# Shaping a nanobody against FhuC

Our target is FhuC from Pseudomonadota, the ATP-binding protein of an iron(3+)-hydroxamate importer.

Here is its sequence: MSSDVLRLNNVTLAWGNQTILKEISGGFRRGSFTAIVGPNGAGKSTLIKALAGQLAPKSGEILLAPEFKRNIALLPQQSELDRDFPMTTFDLVSMGVWRHLGPFRSLSSAQRQQIMQALVQVGLVEQAQDLIGSLSGGQLQRALFARLLVRDAQLIILDEPFAAVDEETQEGLIPILQQWHRDGRTLLIVLHDEELVQRIVPETLVIGRGVVAWGPTAETFTTANMRTAQRRCRAIG

We start from this 113-residue nanobody: EVQLVESGGGVVQPGGSLRLSCVASRILIDDYFMAWYRQTPGNQRDWLATINPAGSTNYADSVKGRFTVSRDNAKNTVYLQMNSLRPEDTALYYCRDLNNFYWGQGTLVTVSS

A model of the two together, with the target as the first chain:
Amino acid sequence: MSSDVLRLNNVTLAWGNQTILKEISGGFRRGSFTAIVGPNGAGKSTLIKALAGQLAPKSGEILLAPEFKRNIALLPQQSELDRDFPMTTFDLVSMGVWRHLGPFRSLSSAQRQQIMQALVQVGLVEQAQDLIGSLSGGQLQRALFARLLVRDAQLIILDEPFAAVDEETQEGLIPILQQWHRDGRTLLIVLHDEELVQRIVPETLVIGRGVVAWGPTAETFTTANMRTAQRRCRAIG
Amino acid sequence: EVQLVESGGGVVQPGGSLRLSCVASRILIDDYFMAWYRQTPGNQRDWLATINPAGSTNYADSVKGRFTVSRDNAKNTVYLQMNSLRPEDTALYYCRDLNNFYWGQGTLVTVSS
């Protein structure tokens, strides 16, 4: 029996006619915590979308362990929200409980308490009834993490979760990631900060239009591998 | 790739009705919050209506009572029924996945006599 949550067999990813990643093979083990790193244009977000089931490979196959079907959460980049977004912080976080709605298809008191507990954990209780368009970037990111807490998925994929937030917000959210990993969840995270990856993420996948290296962070996230990734991205365009 | 494709737009006289459809591909939307927006040239997209996975709906004041959002999860589709249309409803109409923040391509509605 495979221990992998996701297995890639000779996967090529493209947007239209433009090939982004070529011939990726490998697997993400159950309970692993892997950083996906590489230079800009390496294909990190494309890979994340494919792993989340939002982009079909041009060739090859991505195999998801059957028990993870509908048990995946993706944290998208927050830059997609507009100023007039039509929901409160509470409403956004409530999206995480949809799988547990009973036959009456309404929030129970227990589910409302679960949502409020997640808001306490990320420090947004006072903003629960604020429209999300009024939140700072840091507050919005905390709300999105609260949604993930409520969703309670076993495979969690995070696309640059700290790119638009200050260090205080980042450090406040890191314990949530660490607890998910200790609880046995599988985590995939796109990060740019080498110091952070070396500090908190045990495995690394270095990409540059394909796999450059994949394995334990100390052996994988190296200057040599990043230079190789950069050369591959420059040579392709 | 995930796509949201709107259809059903067209030209209609004031007081008329149209039904817009939004079909999703590559993902099942039955677990997602879905919304409709519209946009006139030179302006931001305006939120119109939201429907959650349980079928509960919310509407902007400008369309409440005239527009109805619904979903058919078996067809992976969200609908916007627009009644009592006015010239100011002329716009590009967009479907949106509120869970992942994807936009549809838009469908044009023109209300003119």
């Amino acid at each position: 029996m495979s221990s992998d949550v996701l297995r890639l067999n000779n996967v090529t990813l493209a947007w239209g006619n433009q090939t982004i990643l070529k011939e990726i093979s490998g697997g993400f083990r159950r309970g692993s915590f892997t950083a996906i790193v590489g230079p800009n244009g390496a294909g990190k977000s494309t890979l994340i979308k494919a792993l989340a089931g939002q982009l079909a490979p041009k060739s090859g196959e991505i195999l998801l362990a059957p028990e993870f079907k509908r048990n995946i959460a993706l944290l998208p980049q927050q830059s997609e929200l507009d100023r007039d977004f039509p929901m409160t912080t509470f409403d956004l976080v409530s999206m995480g409980v949809w799988r547990h709605l009973g036959p009456f298809r309404s929030l129970s008191s227990a589910q409302r308490q679960q949502i409020m507990q997640a808001l306490v954990q990320v420090g947004l209780v006072e903003q629960a009834q604020d429209l999300i368009g009024s939140l700072s970037g840091g507050q919005l990111q905390r709300a999105l993490f609260a949604r993930l807490l409520v969703r309670d998925a076993q495979l969690i994929i995070l696309d640059e979760p700290f790119a638009a937030v200050d260090e205080e917000t980042q450090e406040g959210l890191i314990p949530i990631l660490q607890q998910w990993h200790r609880d046995g969840r599988t985590l995939l995270i796109v990060l740019h900060d080498e110091e952070l990856v070396q500090r908190i993420v045990p495995e690394t996948l270095v990409i540059g239009r394909g796999v450059v290296a994949w394995g334990p962070t100390a052996e994988t996230f190296t200057t040599a591998n990043m230079r190789t990734a950069q050369r591959r991205c420059r040579a392709i365009g | 790739e995930v796509q949201l494709v709107e259809s059903g737009g067209g030209v209609v006289q004031p007081g008329g009705s149209l039904r817009l459809s939004c079909v999703a591909s590559r993902i099942l939307i039955d677990d997602y919050f879905m919304a409709w927006y519209r946009q006139t040239p030179g302006n931001q997209r305006d939120w119109l209506a939201t429907i959650n996975p349980a079928g509960s709906t919310n509407y902007a004041d400008s369309v409440k009572g005239r527009f109805t959002v619904s979903r058919d999860n078996a067809k992976n589709t969200v609908y916007l029924q627009m009644n009592s249309l006015r010239p100011e409803d002329t716009a590009l109409y967009y479907c949106r996945d509120l869970n992942n923040f994807y936009w549809g391509q838009g469908t044009l509605v023109t209300v003119s006599s």

The site on FhuC includes a stretch from P76 to M87, where acidic E80 and D82 mix with hydrophobic L81 and F85. Helices contribute M95, W98, R147 and R151, and loops supply Q54, R70 and R105.

Numbering runs sequentially along each chain, with no antibody scheme. However plausible they look, all the structures and binding effects here are computed, not measured. We compare each variant with the parent sequence, meaning the best design up to that point.

## CDR3 and the stretch around target L81

Let's begin with D30V/F101N. The binder's D30, in CDR1, has no steady partner, while its F101, in CDR3, rests against target P76 and L81. This pair likely makes the nanobody a far looser binder than the parent sequence. No reliable bound arrangement emerges, and we keep neither replacement. Trading a ring on hydrophobic surface for a small amide is a reasonable suspect, but we cannot separate it from D30V.

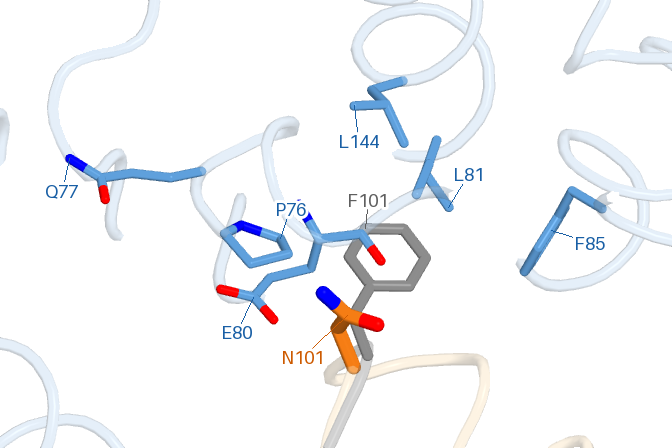
F101N is laid onto the earlier design's pose near target P76, L81 and L144, with the old side chain gray, the new one orange and target residues blue. Each close-up shows one of several predicted models, with close polar atoms joined by dashes; some don't hold up in repeat predictions, and the text doesn't count them.

Now take L98W, at a CDR3 leucine that touches target F85. What it produces is weaker predicted binding, so the leucine stays. The tryptophan reaches target L81, D82, F85 and M95, and new contacts appear elsewhere, but binder R96 loses its salt bridge to target D82. In this setting, making room for the larger ring may cost more than the added packing returns.

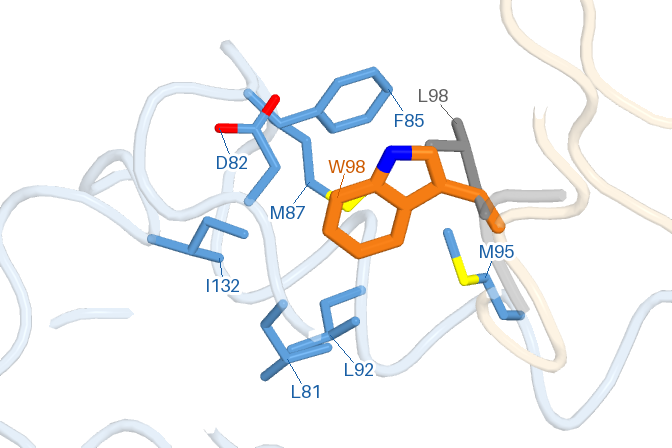
Binder L98W is shown among target L81, D82, F85 and M95.

R96Y changes that CDR3 arginine, which both pairs with target D82 and hydrogen-bonds to the backbone of target E80. In the model, this replacement renders the binder stickier toward FhuC, and it enters the parent sequence. The tyrosine hydrogen-bonds to the backbone at both E80 and D82. Elsewhere, binder N52 takes over from D31 against target W98, and binder W47 leaves target P86. Apparently, fitting the backbone of this acidic stretch can matter more than matching its charge.

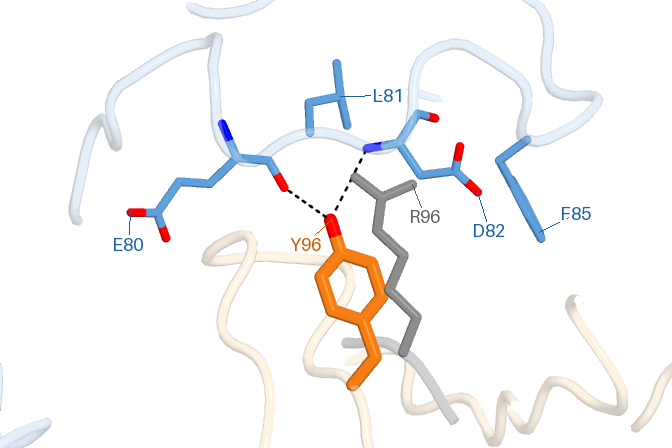
Binder R96Y is shown beside target E80, L81, D82 and F85.

## The helical face and its neighboring loops

In CDR1, D31N removes the charge from an aspartate that now lies against target R99. Put simply, we expect this binder to stick less tightly than the parent sequence, and we keep D31. The asparagine still touches R99, but binder N52 and A54 lose target W98, and binder Y102 no longer packs against target Q54. A negative charge may suit this neighborhood, which holds target R70, R99 and R151.

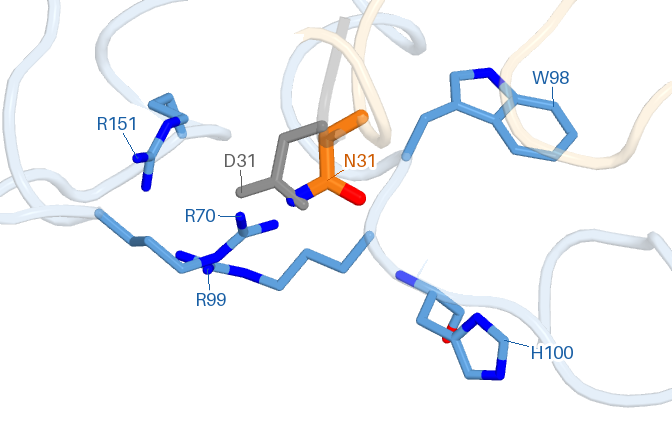
Binder D31N is shown with target R70, W98, R99 and R151.

Consider A54E/Y96N. Binder A54, in CDR2, touches target W98 and R105 and makes a backbone hydrogen bond to R105, while binder Y96 holds the target backbone at E80 and D82. Benchmarked against the parent sequence, this variant ranks far lower for predicted binding and is set aside. It cannot be placed on the target with confidence. Asparagine may be too short to reach the tyrosine's partners, though the glutamate could also be responsible.

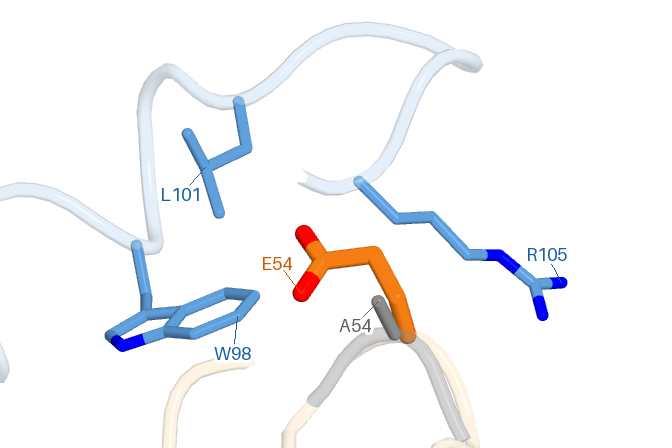
A54E is laid onto the earlier design's pose beside target W98, L101 and R105.

L98S/N99R alters adjacent CDR3 residues. The leucine touches target F85, and the asparagine touches target M95 while its backbone hydrogen-bonds to target R147. Together, the replacements likely make a far looser binder, and neither is kept. The bound geometry is uncertain, so we can only reason from chemistry. Serine gives up hydrophobic surface, and arginine brings positive charge toward target R147 and R151. Either could hurt.

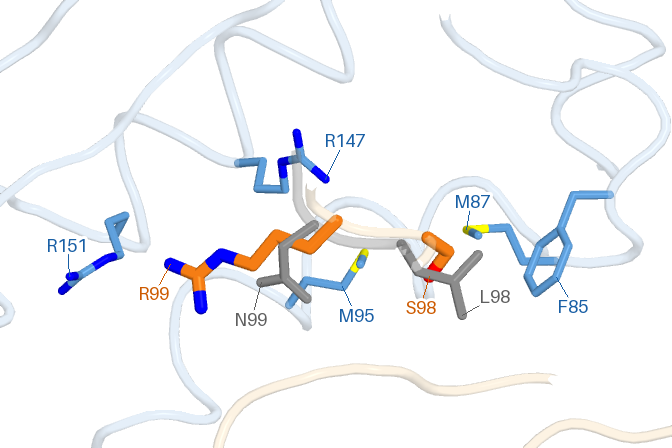
Binder L98S/N99R is shown with target F85, M95, R147 and R151.

With A54W, the CDR2 alanine beside target W98 and R105 changes on its own. The predicted result is weaker binding, so alanine stays. The tryptophan keeps both neighbors and adds target L101, while binder N52 loses target W98. The bulk may disturb how CDR2 sits, although the contacts don't settle the matter.

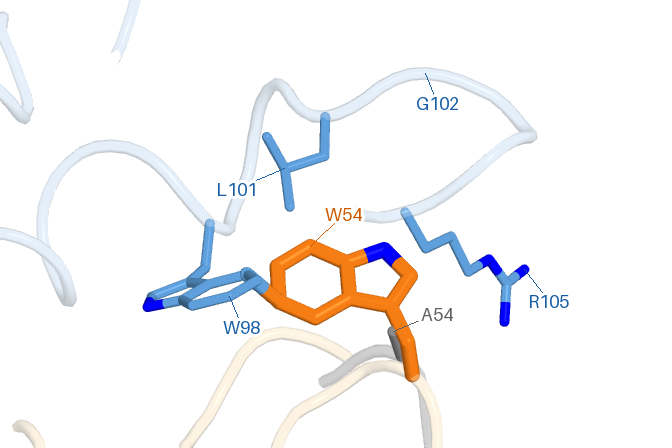
Binder A54W is shown near target W98, L101 and R105.

## CDR1 and the target loops around Q54 and R70

R26G removes a CDR1 side chain that lies against target G53 and A56. This renders the modelled binder less sticky, and we retain the arginine. Glycine only grazes target G53 and Q54, and binder Y102 loses its packing against Q54, though CDR3 gains contacts with target Q78 and D82. The long arginine probably helps seat this edge of the interface, and glycine may also loosen the loop.

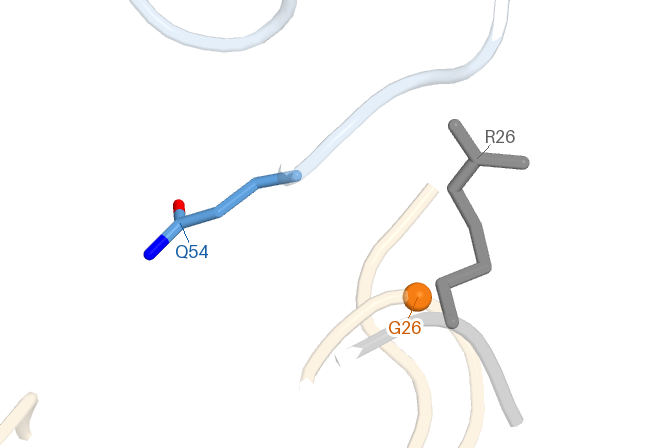
R26G is shown near target Q54, with the old binder laid onto the new pose.

In L28F/Y96V, we change a CDR1 leucine touching target K69 and R70, along with the tyrosine bonded to target E80 and D82. Put simply, this binder is predicted to stick far less tightly, and the parent sequence stands. No trustworthy complex emerges. A valine side chain cannot form the tyrosine's hydrogen bonds, which offers an explanation, but the phenylalanine's share is unknown.

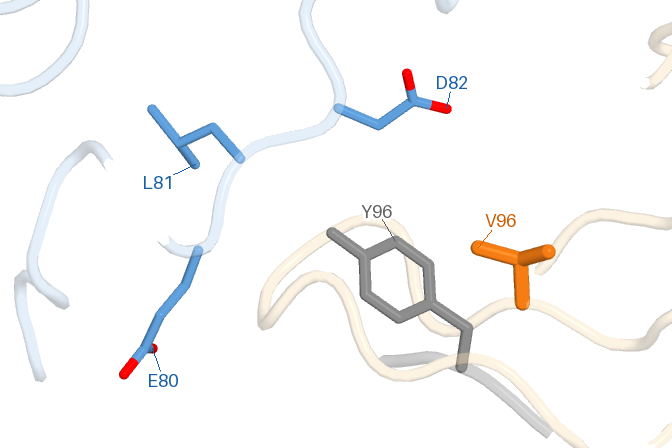
Binder Y96V is shown beside target E80, L81 and D82.

## CDR2, CDR3 and the surface around target M95

N99W replaces the CDR3 asparagine that touches target M95 and bonds through its backbone to target R147. Against the parent sequence, this variant ranks higher for predicted binding, and we carry it forward. The tryptophan preserves that bond and spreads across target M95, G96, R147 and R151. A broad indole can lie against methionine and the long arms of arginines, which plausibly explains the gain. Other contacts shift too: binder R26 and I27 meet target Q54, and the backbone of binder D31 bonds to target W98 as binder F33 and N52 leave it.

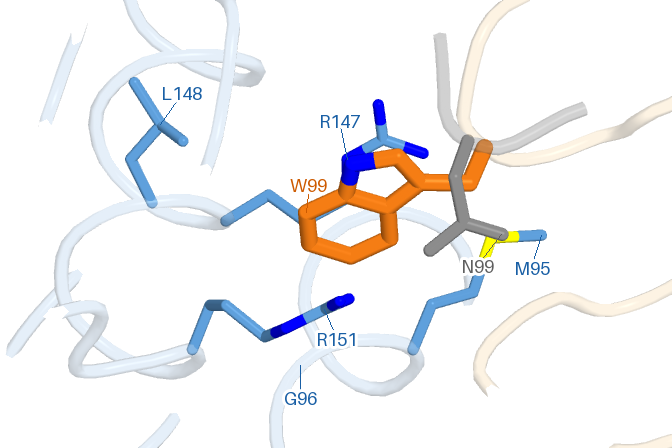
Binder N99W is shown among target M95, G96, R147 and R151.

Y96Q changes only the tyrosine that bonds to the target backbone at E80 and D82. It likely makes the nanobody a far looser binder than the parent sequence, so Y96 stays. Glutamine keeps the bond to E80 but misses D82, and framework Y37 of the binder also loses its hydrogen bond to D82. New packing elsewhere does not compensate. We can infer that the rigid tyrosine organizes this polar network better than a flexible amide does.

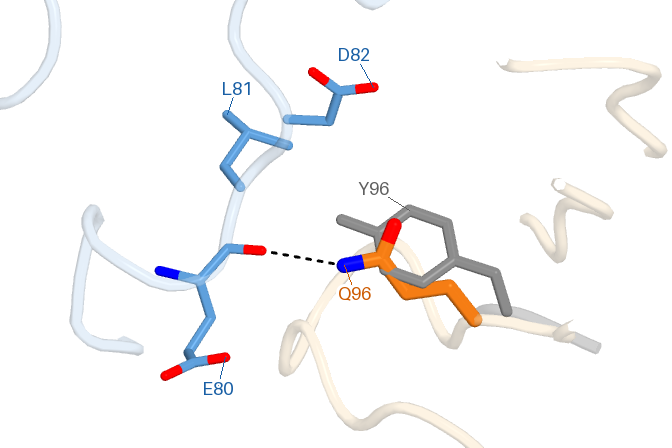
Binder Y96Q is shown with target E80, L81 and D82.

Over in CDR2, P53H replaces a proline resting on target W98. What this produces is much weaker computed binding, and we keep the proline. Histidine touches target L101 and hydrogen-bonds to its backbone. Meanwhile, binder D31 loses its bond to target W98, and binder V2 lets go of target Q54. Proline may hold a loop shape that helps the whole nanobody sit well.

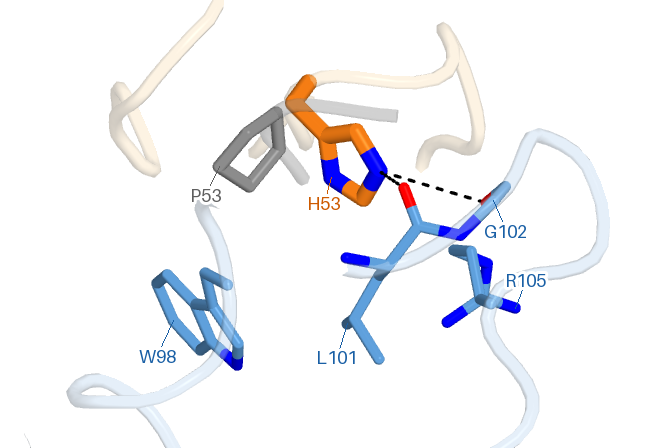
Binder P53H is shown near target W98, L101 and R105.

Now consider T50I/L98W. Binder T50, in CDR2, only brushes target F85. Binder L98 at this point touches target F85 and M95, with a backbone hydrogen bond to target R147. The pair renders the binder far stickier in the prediction, giving us a new parent sequence. Isoleucine settles against F85. The tryptophan keeps the backbone bond and contacts target L81, D82, F85, M87, M95 and I132. In the binder's framework, W103 gains packing and a hydrogen bond with target E80, while V2 loses target Q54.

Remember that L98W alone weakens predicted binding in the starting design. Here it has I50, Y96 and W99 for company, and there is no R96 salt bridge to lose. Any of these differences might let it fit this hydrophobic patch, and we cannot divide the credit between T50I and L98W.

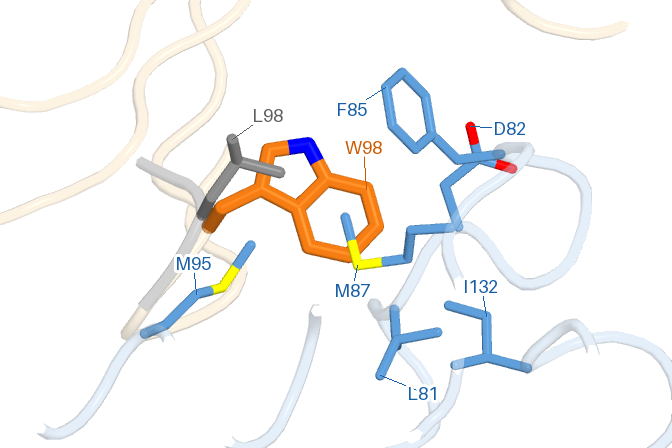
Binder L98W is shown among target L81, D82, F85, M87, M95 and I132.

## CDR1 beside target R151

Y32S shrinks a CDR1 tyrosine that makes only glancing contact with target R151. Put simply, the binder is expected to stick about as before, and the parent sequence is unchanged. Serine has no steady target contact, and binder W103 gains a bond to the backbone of target E80. The ring seems to contribute little to this interface.

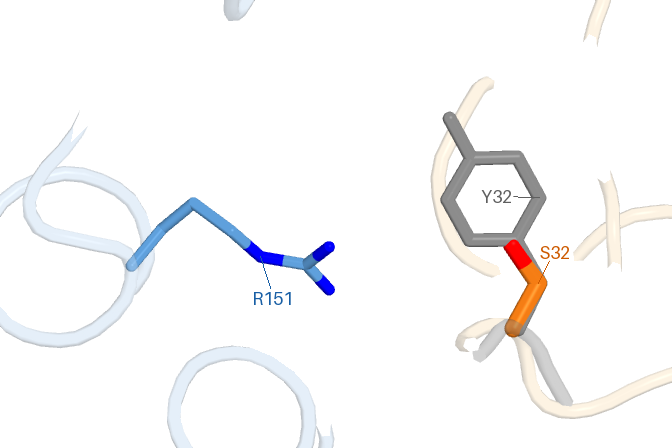
Binder Y32S is shown beside target R151.

## What FhuC wants from a binder

The best design overall carries T50I/R96Y/L98W/N99W. Its predicted binding is far better than that of the starting nanobody, and its interface is modelled with confidence.

Here is its sequence: EVQLVESGGGVVQPGGSLRLSCVASRILIDDYFMAWYRQTPGNQRDWLAIINPAGSTNYADSVKGRFTVSRDNAKNTVYLQMNSLRPEDTALYYCYDWWNFYWGQGTLVTVSS

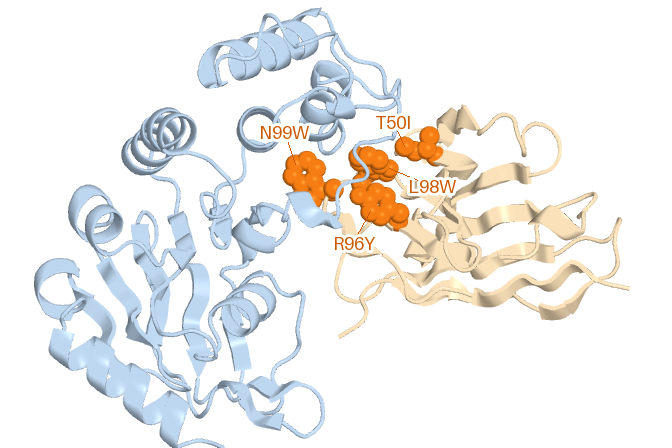
The whole final complex shows the target in pale blue and the binder in pale orange, with side chains that differ from the start as orange spheres.

The predictions favor an aromatic CDR3. At binder position 96, they prefer a tyrosine that reaches the backbone of target E80 and D82, supported by framework Y37 and W103. At 99, they prefer tryptophan across target M95, R147 and R151. Tryptophan at 98 suits the patch around target F85 when accompanied by binder I50, Y96 and W99. Binder F101 covers target P76 and L81, although no variant isolates its contribution.

Around that core, the predictions favor keeping the binder's long R26, acidic D31, rigid P53 and small A54, while position 32 tolerates serine. They argue against glutamine at 96, glycine at 26, asparagine at 31 and bulky aromatic rings at 53 or 54. Less directly, the paired replacements caution against small polar residues at 98 and 101. Extra contact alone does not ensure tighter predicted binding, so judge each side chain together with what its neighbors gain or lose.